The target is a stress-response A/B barrel domain-containing protein from Clonostachys, possibly just one domain of it: MAANQHVYHIILIKTKPSTTSIQIDEWAAVAKSNVGKIPGLLSSRIGTPQAPLSTARTKGYEVGVVMIFESAQALADFGKNPIHELSAKLSKEFAEDRLAFDFFDMPLSC

The starting binder is a nanobody, numbered sequentially rather than by an antibody scheme: QVQLVETGGGLVQAGGSLRLSCAASGNTSNIFMMGWYRQAPGKQRELVAAILKYGTIFYADSVQGRFTISRDNAKNAVYLQMNSLTPEDTAVYFCNAVALIANPSAPPAAYWGQGTQVTVSS

In silico complex, binder last:
């Protein structure tokens, strides 16, 4: 049991050419609202690159997500939680591709 | 700052229909989603249907084609028409509203009604 280690869940999304700002706004609001509804989801940060942040190295990914879960079990439970369905369905409508990257924060020796 | 009042629950025979209503009052200007969740005994609360600010509608797979959500913007109210009910639809149904708050980095605020019981007998 991987108790007590927070998981950083990173999602990068390439959007379909037809994607509207309304689709992204609605999805982001719903996805952020899952904090407090889904056990073990500690935070959700969502955004798009804005000046002065460069897009030169984004490789076509236009939306960034950082979620923090209290444990690996919480992340697994999140994927099965029926409350997650709305945000998952909304992103499916505009996502051309998704990159997912999960990690535990690397401990430093003291 | 948002109060939600549900009505319309009750006991109904399988195959029957019910219509749930939820009216929002208070500081309603920043609501971007209203919807219905349900919770059966021993199960997780699940989203049933939602309607978003710009008209996007969602239904859970288990209710698609049988339930219809609608909205009256003038009254800040949403309705859930539930047709072809089965005993598996028995649950407490909760109205939910989600509103943006002044701090854009904070999670949106969620408001819940007290719930209304729907019981479908076989």
């Amino acid at each position: 049991m991987a108790a007590n280690q927070h998981v950083y869940h990173i999602i990068l999304i390439k959007t379909k050419p037809s994607t509207t700002s309304i689709q992204i706004d609605e999805w982001a609001a719903v996805a952020k609202s899952n904090v407090g509804k889904i056990p073990g989801l500690l935070s959700s940060r969502i955004g798009t690159p804005q000046a002065p942040l460069s897009t030169a190295r984004t490789k076509g990914y236009e939306v960034g997500v950082v979620m923090i879960f209290e444990s690996a079990q919480a992340l697994a439970d999140f994927g099965k939680n029926p409350i997650h369905e709305l945000s998952a369905k909304l992103s499916k409508e505009f996502a051309e591709d998704r990159l997912a990257f999960d990690f535990f924060d690397m401990p430093l020796s003291c | 700052q948002v109060q939600l009042v549900e009505t319309g629950g009750g006991l109904v025979q399988a195959g029957g229909s019910l219509r749930l209503s939820c009216a929002a009052s208070g500081n309603t200007s920043n609501i971007f989603m209203m919807g219905w969740y349900r919770q059966a005994p021993g199960k997780q609360r699940e989203l049933v249907a939602a309607i978003l600010k710009y008209g996007t509608i969602f239904y859970a797979d288990s209710v698609q084609g049988r339930f219809t959500i609608s909205r009256d913007n003038a009254k800040n109210a949403v309705y859930l028409q539930m047709n072809s009910l089965t005993p598996e639809d028995t649950a407490v149904y909760f109205c939910n509203a989600v509103a943006l708050i002044a701090n854009p980095s904070a999670p949106p605020a969620a408001y819940w009604g007290q719930g209304t019981q729907v019981t479908v007998s076989s």

Its CDR1 and CDR2 meet the target helix bearing Ile22, Glu26 and Val30, while its CDR3 prolines lie against target Lys32, Ser33 and Val35. Framework residues and CDR2's Phe58 cover another helix, around target Leu86. All structures and changes in binding here are computed, and none is confirmed by measurement. Each design alters the best nanobody so far, called the baseline.

What happens with Tyr54Val and Val98Gln?

Result: The design is expected to be a weaker binder. In the baseline, Tyr54 rests on target Ile22 and Glu26, while Val98 in CDR3 grazes target Ser33 and Lys37. Valine may be too short at 54, but the new pose is too uncertain to tell.

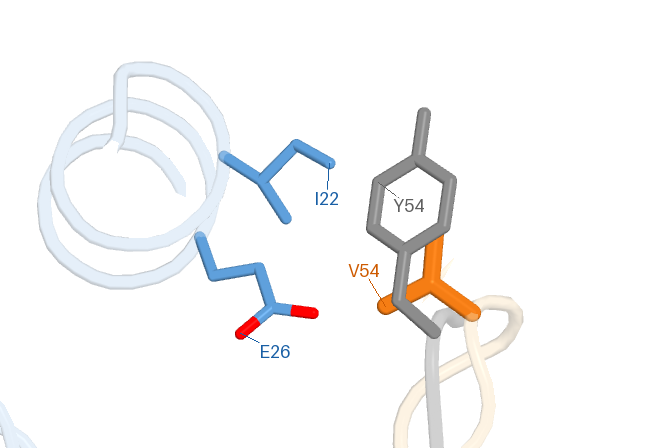
Tyr54Val beside target Ile22 and Glu26, with old side chains gray, new ones orange and target residues blue. Each close-up shows one of several predicted models, with close polar atoms joined by dashes; a bond that most other predictions lack is treated as absent in the text.

How do Phe32Tyr and Ala106Gly fare?

Result: Weaker binding is expected, and no reliable pose emerges. Phe32 lies on target Ala29 and Val30, nonpolar neighbors that may not suit a hydroxyl. Ala106 has no steady contact, though glycine could loosen CDR3.

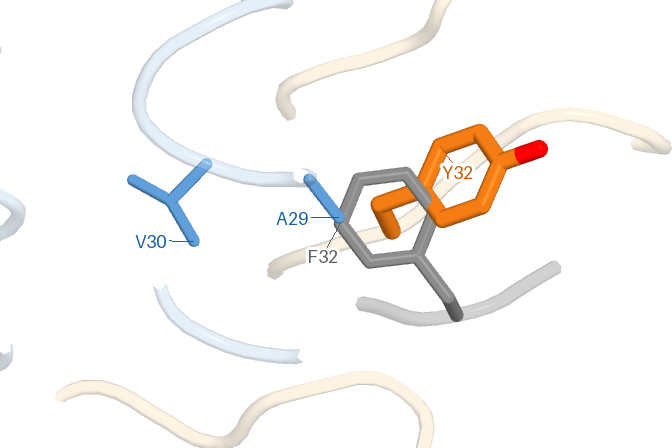
Phe32Tyr beside target Ala29 and Val30.

What about Ala50Tyr with Thr56Val?

Result: This CDR2 pair is expected to give a weaker binder. Tyrosine adds bulk where Ala50 brushes target Leu86, and valine cannot make Thr56's hydrogen bond to target Glu26. Either could matter, but the variant cannot be placed confidently.

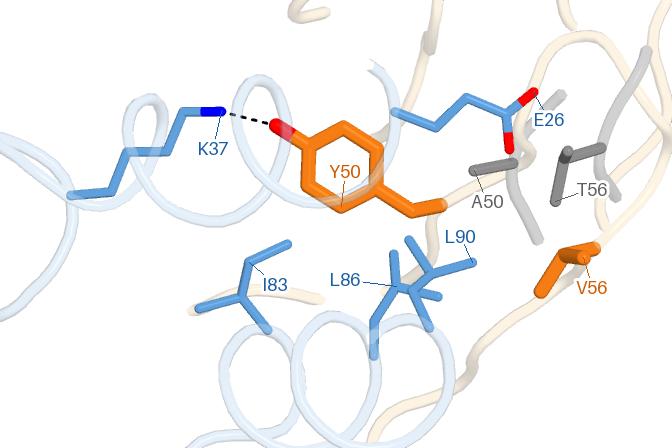
Ala50Tyr and Thr56Val with target Glu26, Lys37, Ile83, Leu86 and Leu90.

What follows from Leu52Ala and Tyr54Ala?

Result: The expectation is a weaker binder, with an unresolved pose. Both original side chains lean on target Glu26, and Tyr54 also covers Ile22, so two alanines probably leave that helix poorly covered.

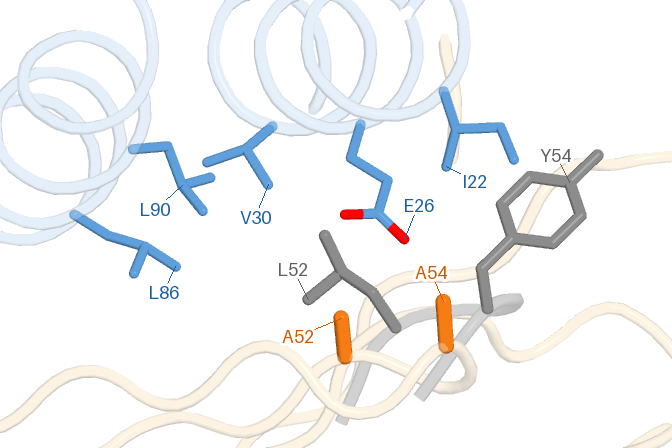
Leu52Ala and Tyr54Ala with target Ile22, Glu26, Val30, Leu86 and Leu90.

How does Ala50Gly combine with Pro107Ala?

Result: Predicted binding weakens. Ala50 only skims target Leu86, whereas Pro107 sits against target Val35. Both substitutions remove carbon and free the backbone, a plausible cost, though no dependable pose shows it.

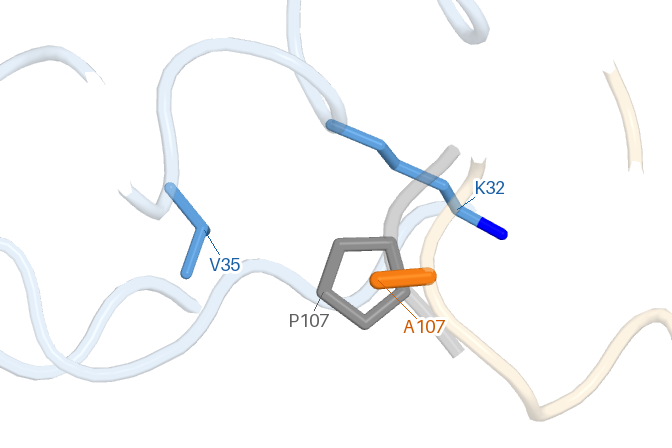
Pro107Ala, laid onto the baseline pose, beside target Lys32 and Val35.

What do Tyr54Phe and Ala106Arg do?

Result: Binding is expected to stay about the same, and the baseline stands. Phe54 still covers target Ile22 and Glu26, although the backbone hydrogen bond to Glu26 disappears. The tyrosine hydroxyl seems dispensable. Arg106, like alanine, finds no steady partner.

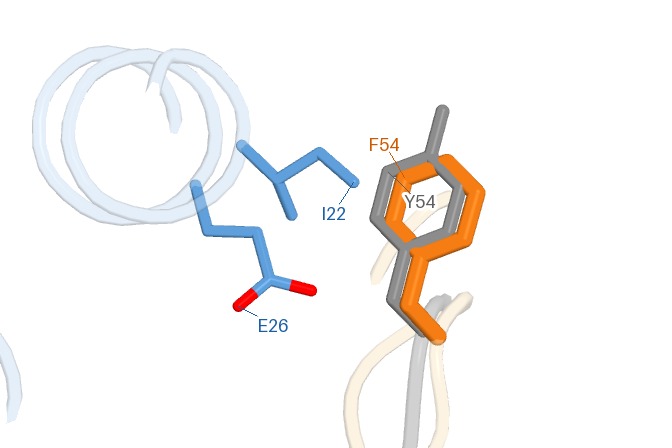
Tyr54Phe beside target Ile22 and Glu26.

What about Gly55Ile and Pro108Val?

Result: A weaker binder is expected. Gly55 lightly touches target Glu26, and Pro108 rests on target Lys32 and Ser33. Glycine and proline both shape loops, so branched replacements may distort CDR2 or CDR3, but the pose is uncertain.

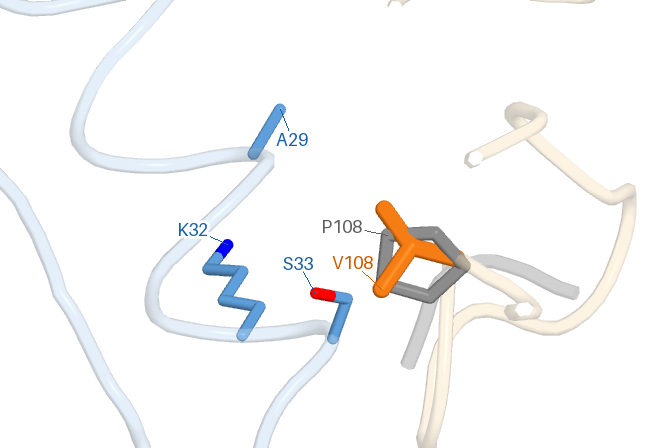
Pro108Val beside target Ala29, Lys32 and Ser33.

How do Phe32Leu and Phe58His fare?

Result: This design is expected to be a stronger binder and becomes the baseline, carrying both substitutions forward. Leu32 keeps target Ala29 but releases Val30. His58 keeps target Leu86 but releases Glu85 and Lys89, while the nanobody's Ala110 now reaches target Lys37. Smaller side chains may let the nanobody settle better, though neither can be credited alone.

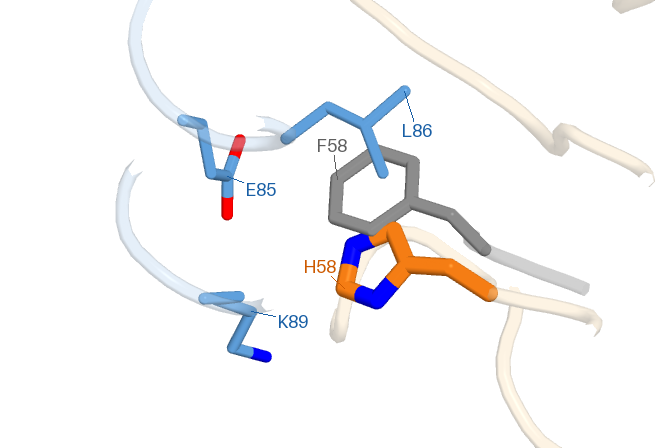
Phe58His beside target Glu85, Leu86 and Lys89.

What happens with Leu32Phe and Thr56Lys?

Result: The pair is expected to weaken binding. Phe32 extends from target Ala29 to Asp25 and Glu26, and Pro108 gains target Ala29. Lys56 trades threonine's hydrogen bond to target Glu26 for contact with Leu90 and a salt bridge with Glu93. These additions may not repay the lost bond.

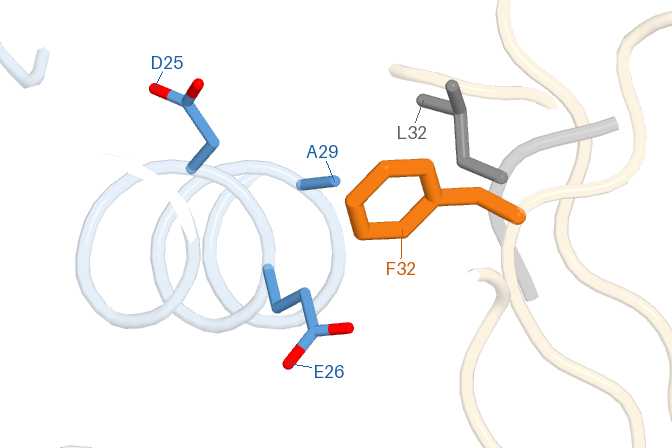
Leu32Phe beside target Asp25, Glu26 and Ala29.

And Leu32Phe with Met34Thr?

Result: It too is expected to be a weaker binder. Phe32 touches target Ala29 as leucine does, and position 34 has no steady contact either way. Elsewhere, Met33 loses target Leu86 and Ala110 loses target Lys37, suggesting an indirect effect. Both returns to phenylalanine fare poorly, but neither comes alone.

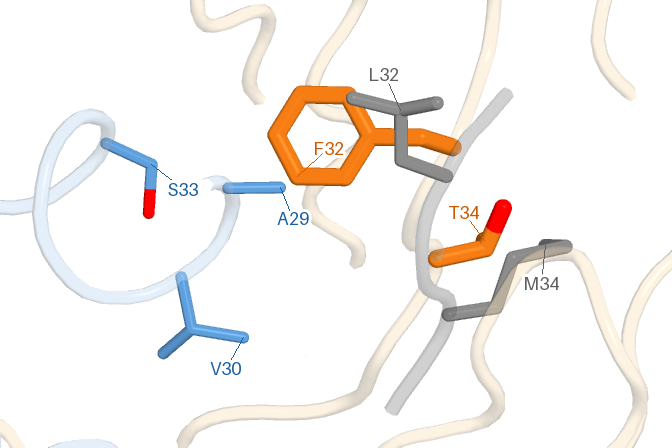
Leu32Phe and Met34Thr with target Ala29, Val30 and Ser33.

What comes of Met33Val and Pro108Asp?

Result: A much weaker binder is expected, with no trustworthy pose. Valine may lack Met33's reach to target Leu86, and aspartate puts a charge where proline's ring lies against target Lys32 and Ser33.

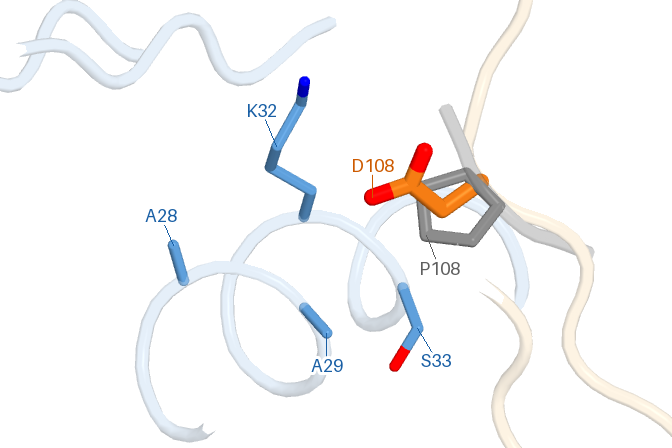
Pro108Asp beside target Ala28, Ala29, Lys32 and Ser33.

What about Val98Ile with Pro108Ile?

Result: Expected binding is weaker. Both isoleucines keep the earlier contacts, with Ile98 adding target Val30 and Ile108 adding target Ala29, and His58 gains a hydrogen bond to target Glu93. However, Leu32 loses target Ala29 and Pro107 loses target Val35, so the added bulk may displace neighbors.

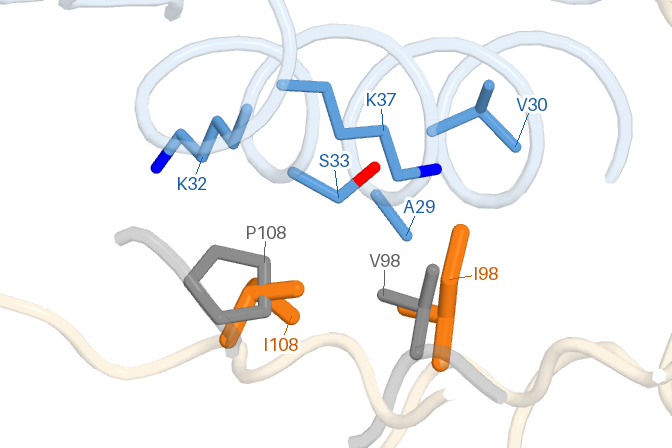
Pro108Ile and Val98Ile with target Ala29, Val30, Lys32, Ser33 and Lys37.

How do Tyr54His and His58Trp fare?

Result: Together they are expected to make a far weaker binder. Histidine offers target Ile22 a smaller, more polar ring, and tryptophan may crowd target Leu86. Without a credible pose, both explanations remain guesses.

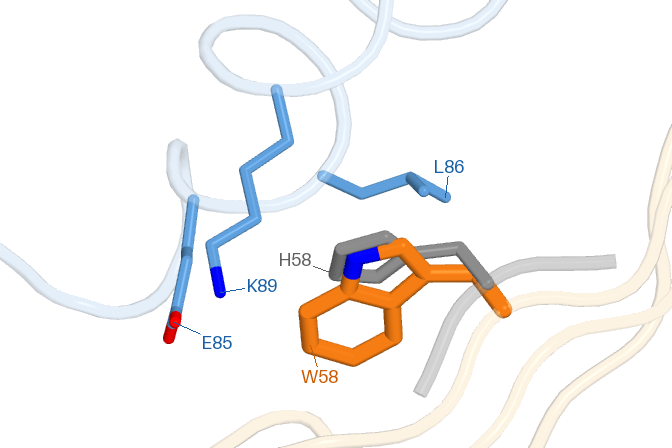
His58Trp beside target Glu85, Leu86 and Lys89.

What do Tyr54Arg and Val98Asp do?

Result: The design is expected to be a much stronger binder, and both substitutions enter the baseline. Where Val98 touches target Ser33, Asp98 instead forms a salt bridge with target Lys37, which Tyr37 now also packs against. Arg54 keeps target Ile22 but gives up the Glu26 contacts. Met33 leaves target Leu86 and meets Ala29, which Leu32 releases, and Ser105 gains a backbone hydrogen bond to target Lys32. The new charge pair is a plausible contributor, though it is not tested alone.

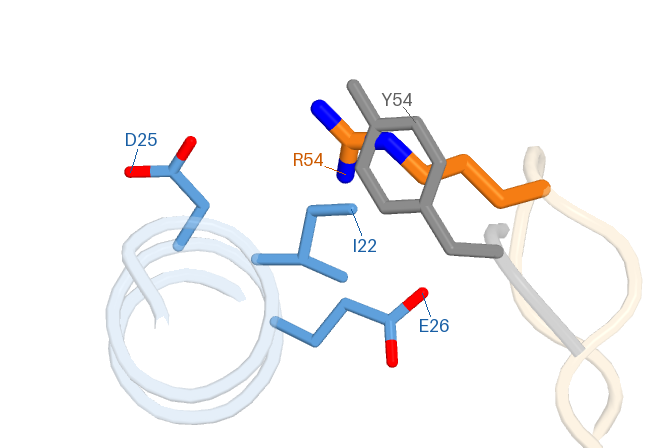
Tyr54Arg beside target Ile22, Asp25 and Glu26.

What follows from Leu52Phe and Pro107Tyr?

Result: Much weaker binding is expected. Phe52 extends from target Glu26 to Val30 and Leu90. Tyr107 spreads beyond target Val35, hydrogen bonding to Arg45 and the Ser44 backbone. Meanwhile, Met33 loses target Ala29 and Val30, and Tyr37 stops packing against target Lys37. The large rings may gain their contacts at the expense of the central fit.

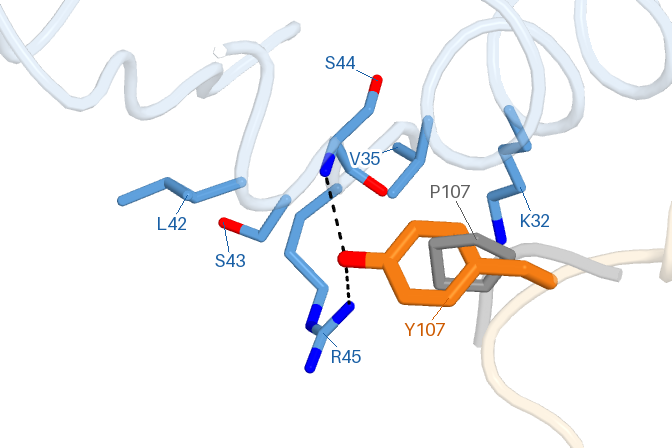
Pro107Tyr beside target Lys32, Val35, Leu42, Ser43, Ser44 and Arg45.

What about Leu52Gly and Tyr59Ser?

Result: A far weaker binder is expected. Gly52 scarcely reaches target Glu26, while Ser59 makes a backbone hydrogen bond to target Lys89, which tyrosine only grazes. The pose shifts, breaking hydrogen bonds from Thr56 to target Glu26 and from Ser105 to target Lys32. Leucine may help brace CDR2 against the helix.

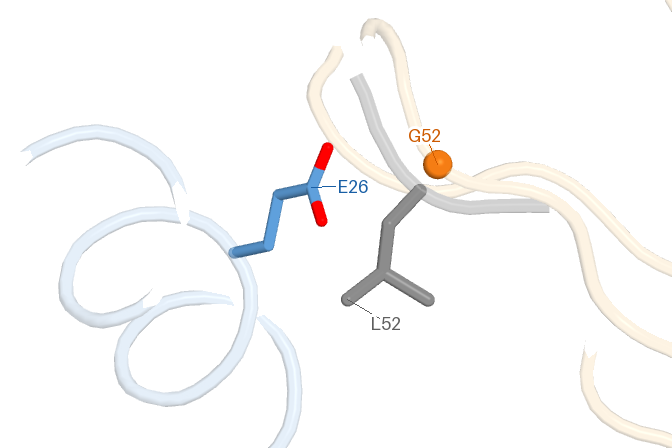
Leu52Gly beside target Glu26, with the baseline laid onto the new pose.

What happens with Asp98Glu and Pro108His?

Result: This design is expected to be a markedly weaker binder. Glu98 retains the salt bridge with target Lys37 and adds Ser33, while His108 keeps target Lys32 but loses Ser33. The pose moves, and Met33 loses target Ala29 and Val30. The salt bridge alone appears insufficient, perhaps because of glutamate's length or the missing proline.

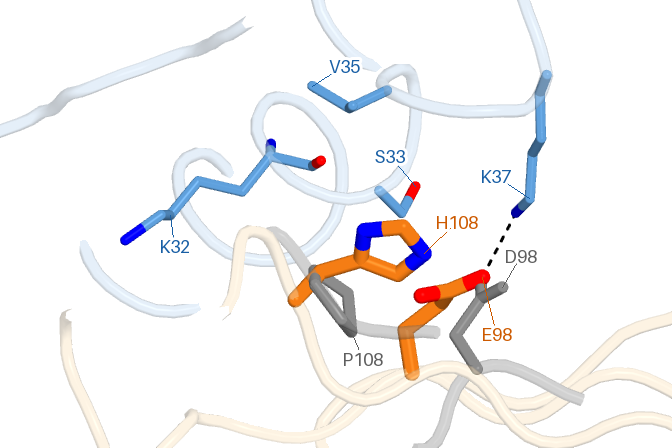
Pro108His and Asp98Glu with target Lys32, Ser33, Val35 and Lys37.

How do His58Ser and Asp98Lys fare?

Result: Binding is expected to be far weaker, and the nanobody adopts a different pose. Ser58 keeps target Leu86 but exchanges Leu90 for Pro82 and Glu85. Lys98 loses the salt bridge with target Lys37, touching Ser33 and hydrogen bonding to Asn34 instead. Repulsion between the lysines may contribute.

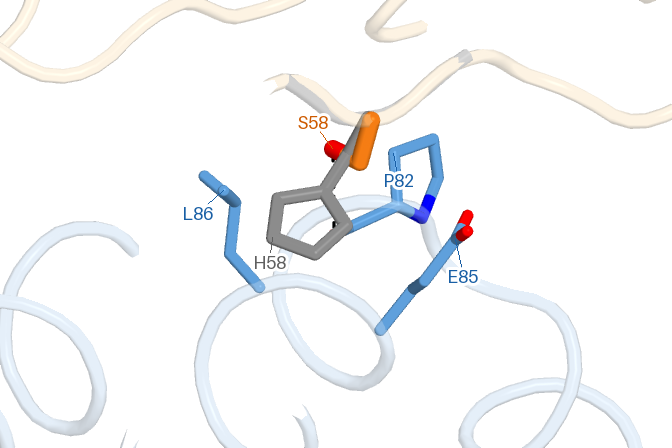
His58Ser beside target Pro82, Glu85 and Leu86, with the baseline laid onto the new pose.

The best design overall carries Phe32Leu, Tyr54Arg, Phe58His and Val98Asp. It has a confidently modelled interface and is expected to be a much stronger binder than the start: QVQLVETGGGLVQAGGSLRLSCAASGNTSNILMMGWYRQAPGKQRELVAAILKRGTIHYADSVQGRFTISRDNAKNAVYLQMNSLTPEDTAVYFCNADALIANPSAPPAAYWGQGTQVTVSS

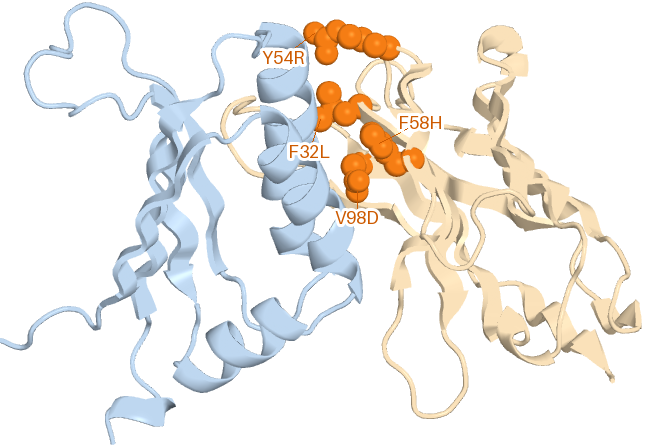
The final complex, with the target pale blue, the nanobody pale orange and side chains that differ from the start as orange spheres.

What does this target want from a binder? The predictions favor a short acidic side chain at nanobody position 98, facing target Lys37. Tyr37 and Asn96 hydrogen bond to that lysine, and Ala110 and Trp112 lie against it. Along the same helix, they favor Met33 over target Ala29 and Val30, Leu52 and Thr56's hydroxyl at target Glu26, and arginine, tyrosine or phenylalanine at 54 to reach target Ile22. Leucine is preferred at 32, though it ends without a steady contact. On the other helix, modestly sized His58 and Leu47 cover target Leu86, while CDR3 does best with prolines at 107 and 108 against target Val35, Lys32 and Ser33.

The predictions argue against replacing those prolines, shrinking position 52 or 54, putting lysine at 98, or adding bulk merely to gain contacts. Because every design changes two residues, these preferences are inferred from pairs.